Researcher: The target is the phage head-tail adapter protein from Loktanella sp. 3ANDIMAR09, possibly just one domain of it: MLSEEIAFYPLTGNTPDAARQKTTLRAVVRIGTGDNSSVTGGTSRGWGTRLSAGKGQAHVRRSGQVIPDFRKHDKVRLVDRVGQPFFEILTVHDGPSERIVLELGAT

The starting design is an 87-residue minibinder: GKRYILEVDLTDVPEELRNEGHFVGAPAILRDAKTGEVVRRATINDDIIFFEDEDDGDFLAVPLSAVNRYAAAKAPAGSTVRREVTL

Co-folded model of the target and the binder:
């Protein structure tokens, strides 16, 4: 049970990209956490978190779904998580492998 | 473009956060500017407010900066901020 639904919001600047559609798809998403949290000195930069520069990754399998044209600065929303948080796509790694990797940052 | 009234409900946004331009959790509505009918609803949780249609594939986007400028000018605590926007 590792994959989850994400919503993909294609943008040009801060506006919807008319050439691409909002879609939903499945991805394995890992978000950094700074859960040492309260007692360690108050910083949110625990070793598992990348909240400011690179907050997490989404791993998208090509098979079994239609893959949208991901671009830097597009947004994804984690629709099954509390708060349904948005993340910005910082980098798209679309190589020959079966997976596309999206580097995610805080918005 | 089409004219809407953007409404943001600041009831649950503490004054300190408003002054910093942080409106996370605030409900937002777009109304048709001519009829006053609610067209879309959203909850602010990004630096862009995404107003989605349940029919999918169609969304409107309003930068949060459109709210920040007017909110900093003066909503009383617990009030709704209204702005005309053209999209």
């Amino acid at each position: 049970m590792l994959s989850e639904e994400i919503a993909f919001y294609p943008l040009t600047g801060n506006t919807p990209d008319a050439a691409r559609q909002k879609t939903t798809l499945r991805a394995v998403v890992r978000i950094g956490t700074g859960d040492n949290s309260s007692v360690t000195g108050g910083t949110s930069r625990g070793w598992g978190t990348r909240l400011s520069a690179g907050k997490g990754q989404a791993h998208v399998r090509r098979s079994g779904q239609v893959i949208p044209d991901f671009r830097k600065h597009d947004k994804v929303r984690l629709v099954d998580r509390v708060g349904q948080p948005f993340f910005e796509i910082l980098t798209v790694h679309d190589g020959p492998s079966e997976r596309i990797v999206l580097e995610l940052g805080a918005t | 473009g089409k004219r809407y009234i953007l409404e943001v409900d600041l009831t649950d946004v503490p004054e300190e956060l408003r002054n910093e331009g942080h409106f996370v959790g605030a409900p937002a509505i777009l109304r048709d500017a001519k009829t006053g009918e609610v067209v879309r609803r959203a909850t602010i949780n990004d630096d862009i407010i995404f107003f989605e249609d349940e029919d999918d594939g169609d969304f409107l986007a309003v930068p949060l900066s459109a709210v920040n400028r007017y909110a900093a000018a003066k909503a009383p605590a617990g009030s709704t901020v209204r702005r005309e926007v053209t999209l």

Where do they meet?

Modeller: Binder strands 4 and 5 and nearby loops cover a target surface that combines nonpolar side chains (Y9, P10, L11, P16, F86) with positive ones (K22, K75, R77). All structures and binding outcomes here are computer predictions, not measurements. Each mutant is compared with the baseline, the best design so far.

Researcher: What does E20R+N45E+D46V do to the binder?

Modeller: E20, in helix 1, has no steady target contact. In a loop, N45 hydrogen-bonds to the backbone of target G83 and Q84, while D46 forms a salt bridge with K75 and a hydrogen bond with T107; both lean on F86. The combination is expected to hurt badly, and no reliable complex emerges. Losing those polar links may matter, but the replacements cannot be judged separately.

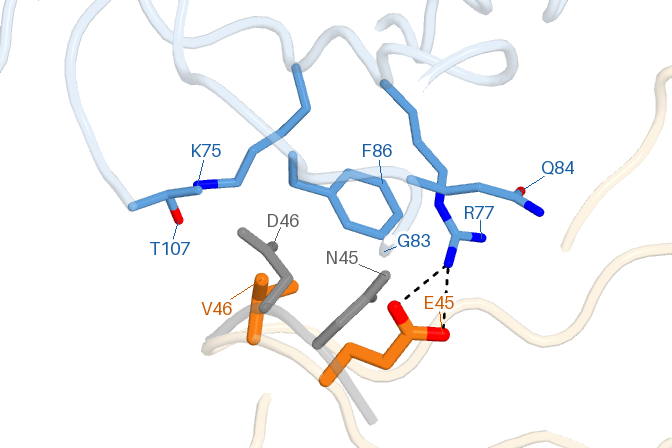
N45E+D46V near target K75, G83, Q84, F86 and T107, with old side chains gray, new ones orange and target residues blue. Each close-up shows one of several predicted models, with close polar atoms joined by dashes; some don't hold up in repeat predictions, and the text doesn't count them.

Researcher: And D47E+G57D+A61S?

Modeller: Loop residue D47 pairs with target K75, G57 in another loop grazes Q21 and K22, and A61 on strand 5 rests against P16. This mutant is a far poorer predicted binder, with no dependable placement. Any of the three could be responsible.

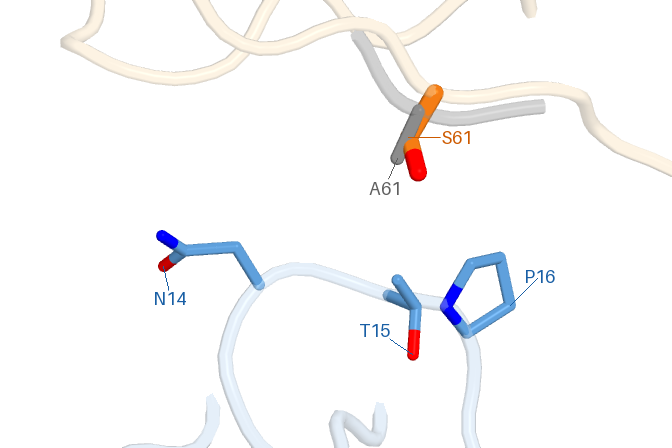
A61S beside target N14, T15 and P16.

Researcher: What about F59D?

Modeller: The F59 ring, on strand 5, nestles among target Y9, P10, L11, P16 and K22. Aspartate is computed to be strongly unfavorable, leaving the binding arrangement uncertain. A small charged group probably cannot cover this largely nonpolar patch.

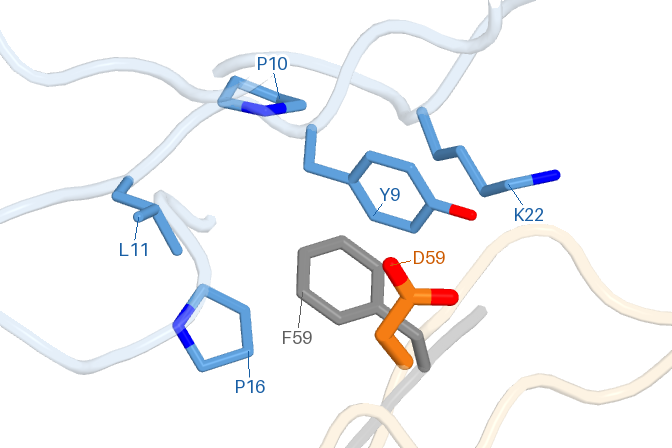
F59D among target Y9, P10, L11, P16 and K22.

Researcher: How does E52N fare?

Modeller: E52, on strand 4, hydrogen-bonds to target Y9 and forms salt bridges with K22 and R77. The replacement is predicted to impair binding severely, and no convincing complex forms. Asparagine can hydrogen-bond, but likely misses the negative charge that suits these neighbors.

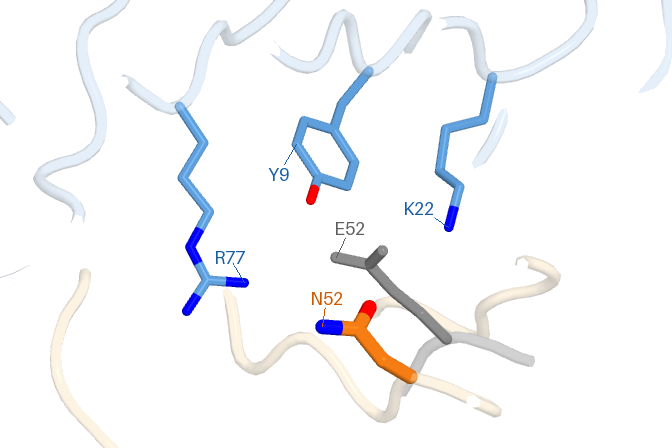
E52N near target Y9, K22 and R77.

Researcher: Suppose we take D46E.

Modeller: D46 touches target K75, F86 and T107. Lengthening it by one carbon is expected to hurt greatly, with no trustworthy docking. Since the charge is unchanged, reach and geometry seem to matter in this loop.

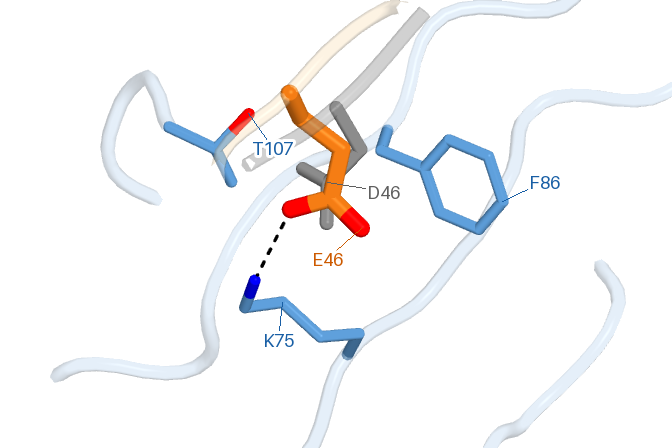
D46E near target K75, F86 and T107.

Researcher: What happens with N45D+I48P+D56K?

Modeller: N45 contacts target G83, Q84 and F86, I48 on strand 4 touches N14, and loop residue D56 pairs with K22. The result is a much poorer predicted binder that cannot be positioned with confidence. Proline may disturb the strand and lysine may repel K22, though neither is examined alone.

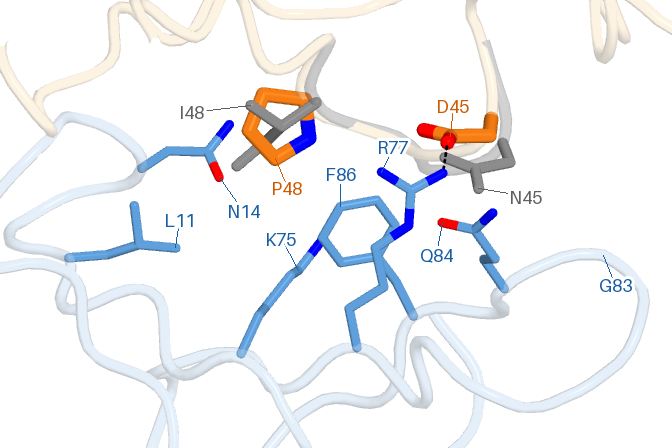
N45D+I48P near target N14, G83, Q84 and F86.

Researcher: And an aromatic ring, with E52Y?

Modeller: This replaces the acid that engages target Y9, K22 and R77. It is computed to be highly unfavorable, and the complex is left unresolved. Like asparagine, tyrosine lacks the charge, and its bulk may add crowding.

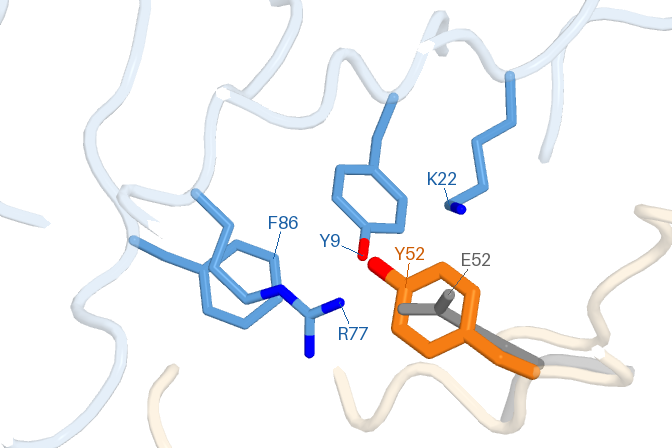
E52Y near target Y9, K22, R77 and F86.

Researcher: What about E52D?

Modeller: The same acid facing target Y9, K22 and R77 becomes one carbon shorter. That is predicted to improve binding, so it enters the baseline. D52 keeps the Y9 hydrogen bond and still lies against Y9 and K22, although both salt bridges are absent in this model. Binder G57 gains a backbone-to-backbone hydrogen bond with K22. Perhaps the shorter side chain lets that loop settle closer while keeping a negative charge nearby.

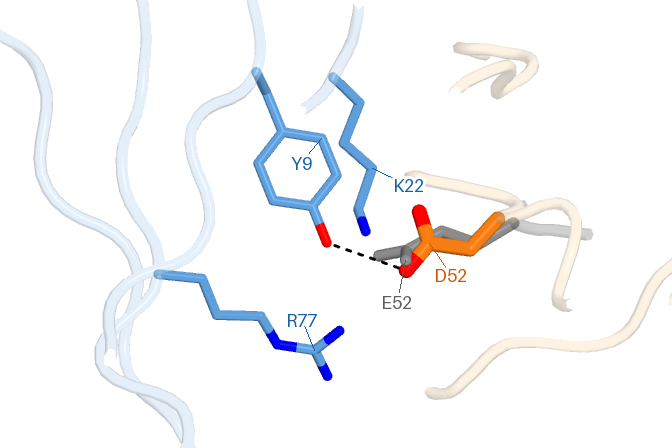
E52D near target Y9, K22 and R77.

Researcher: On that baseline, what does N45L+I48L+D58N do?

Modeller: N45 has its links to target G83, Q84 and F86, I48 touches N14, and loop residue D58 only brushes Q21. The set is expected to help, and all three carry forward. L45 gives up the hydrogen bonds but stays against F86, L48 reaches L11 as well as N14, and N58 has no lasting contact. Binder D52 also recovers the K22 salt bridge. Extra nonpolar contact is a plausible reason, but no single replacement can take the credit.

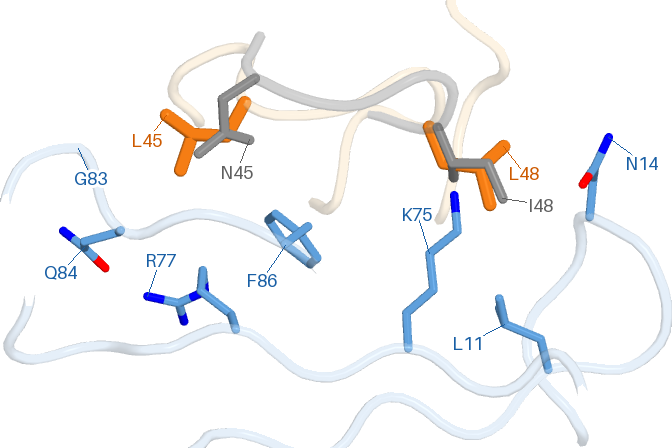
N45L+I48L near target L11, N14 and F86.

Researcher: How about L48V?

Modeller: L48 sits against target L11 and N14. The valine mutant is a poorer predicted binder. It loses both contacts and merely skims K75, suggesting that it is too short to span the gap.

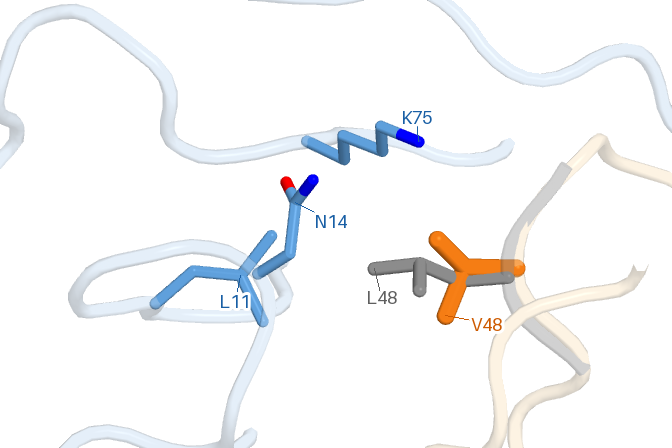
L48V near target L11, N14 and K75.

Researcher: And D47N?

Modeller: D47 makes a salt bridge with target K75. The neutral amide is computed to be favorable and joins the baseline. N47 hydrogen-bonds to K75 instead. With binder D46 already pairing with that lysine, a second acid may be unnecessary.

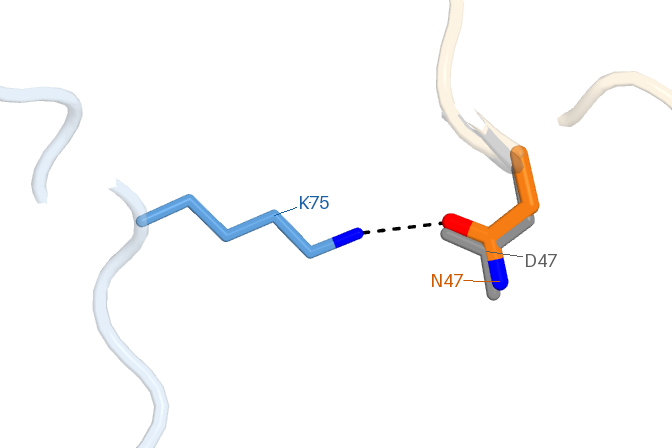
D47N beside target K75.

Researcher: What does F59V do?

Modeller: It swaps the ring touching target Y9, P10, L11, P16 and K22 for a small nonpolar group. This is predicted to impair binding sharply, with no credible bound structure. Taken with F59D, it suggests that the patch needs a broad side chain, and that being nonpolar is not enough.

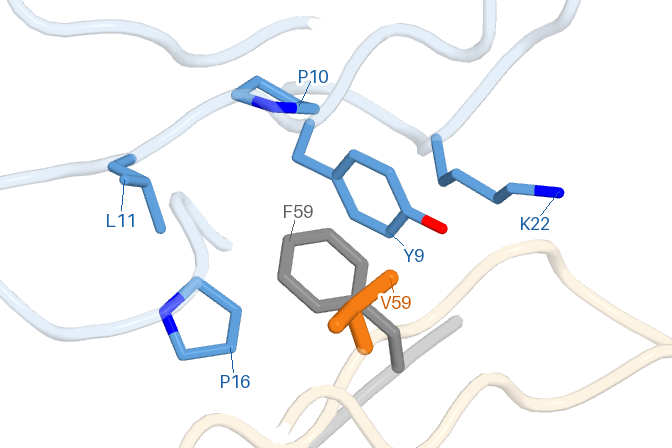
F59V among target Y9, P10, L11, P16 and K22.

Researcher: What about L48Q?

Modeller: The leucine against target L11 and N14 gives way to a polar side chain. Glutamine is expected to hurt substantially, and the binder finds no secure placement. It has the length that valine lacks, but its amide probably makes a poor partner for L11.

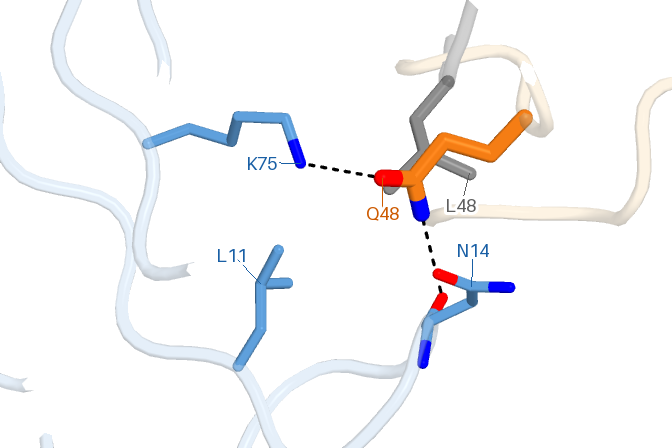
L48Q near target L11, N14 and K75.

Researcher: And A61V?

Modeller: A61 rests on target P16. Predicted binding is essentially unchanged, so the baseline keeps alanine. V61 still touches P16, while binder L48 loses its contact with L11. The extra bulk seems to bring no net gain.

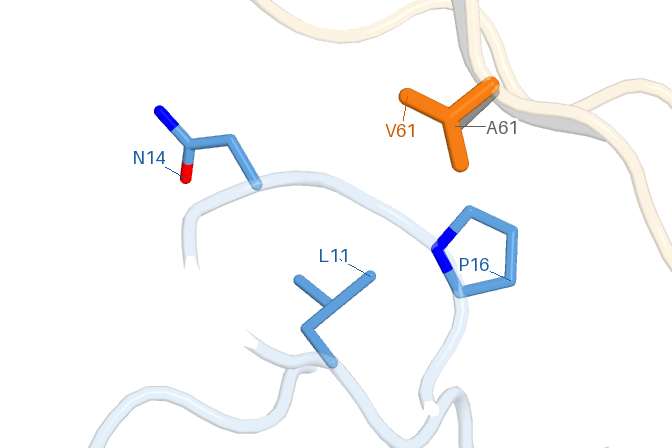
A61V near target L11, N14 and P16.

Researcher: How does L48Y+N58T+F59V fare?

Modeller: L48 contacts target L11 and N14, N58 at most brushes Q21, and F59 covers the patch around Y9 and P16. Together these replacements are computed to be very unfavorable, giving no reliable complex. F59V does that by itself, so little can be inferred about the other two.

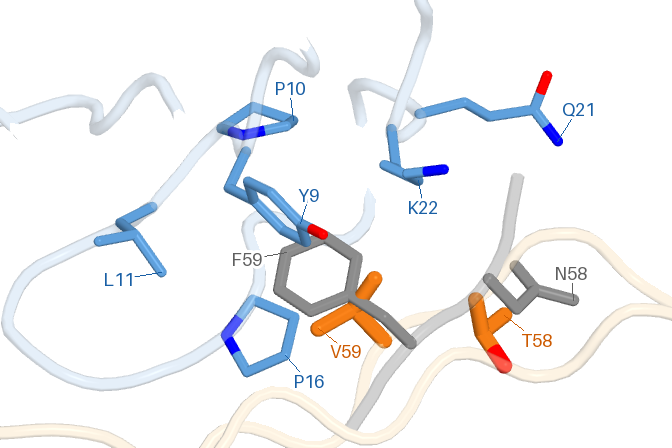
N58T+F59V near target Y9, L11, P16, Q21 and K22.

Researcher: What about L17R?

Modeller: L17 lies in helix 1, with no persistent target contact. The mutant is a better predicted binder and becomes the baseline. R17 has no persistent contact either, so the interface does not explain the gain.

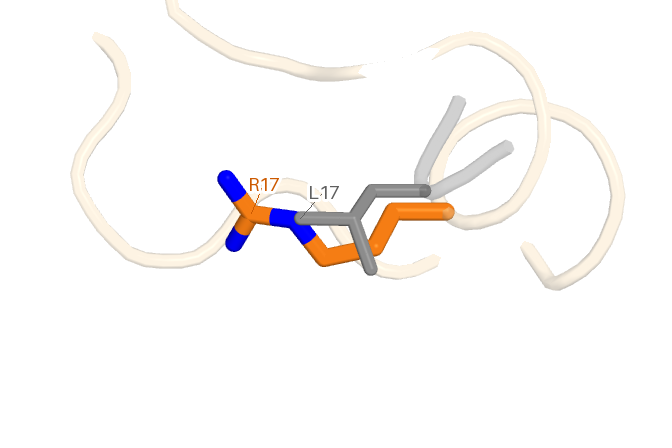
L17R, with no target residue close enough to be drawn.

Researcher: Which design comes out best overall?

Modeller: The one carrying L17R+N45L+D47N+I48L+E52D+D58N. It is a far better predicted binder than the start, with a confidently modelled interface in which D52 forms salt bridges with both target K22 and R77.

Its sequence is: GKRYILEVDLTDVPEERRNEGHFVGAPAILRDAKTGEVVRRATILDNLIFFDDEDDGNFLAVPLSAVNRYAAAKAPAGSTVRREVTL

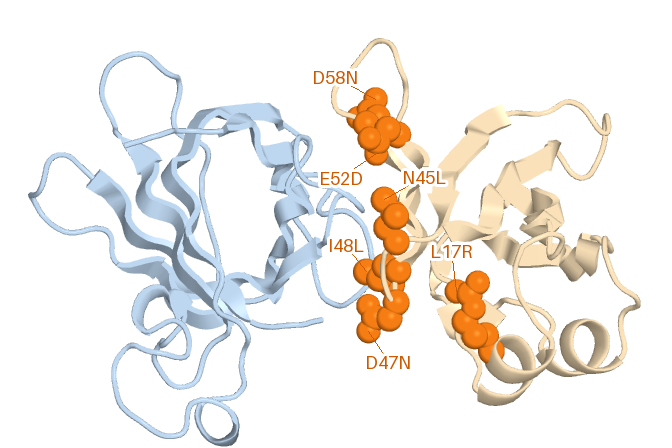
The final complex, with the target pale blue, the binder pale orange and side chains that differ from the start as orange spheres.

Researcher: So what does this target want from a binder?

Modeller: The predictions favor broad nonpolar coverage with carefully placed polar groups around it. Binder F59 covers the patch at target Y9, P10, L11 and P16, and leucine at 48 reaches L11 and N14. F50 lies against Y9, L11, K75 and F86, though it is never varied. Leucine at 45 is compatible with F86, and alanine at 61 suffices for P16.

Short acids are preferred at binder 46, facing target K75 and T107, and at 52, facing Y9, K22 and R77. A neutral amide at 47 suits K75, and the G57 backbone hydrogen-bonds to K22. The models argue against shrinking F59, putting a short or polar side chain at 48, lengthening D46, or removing the charge at 52.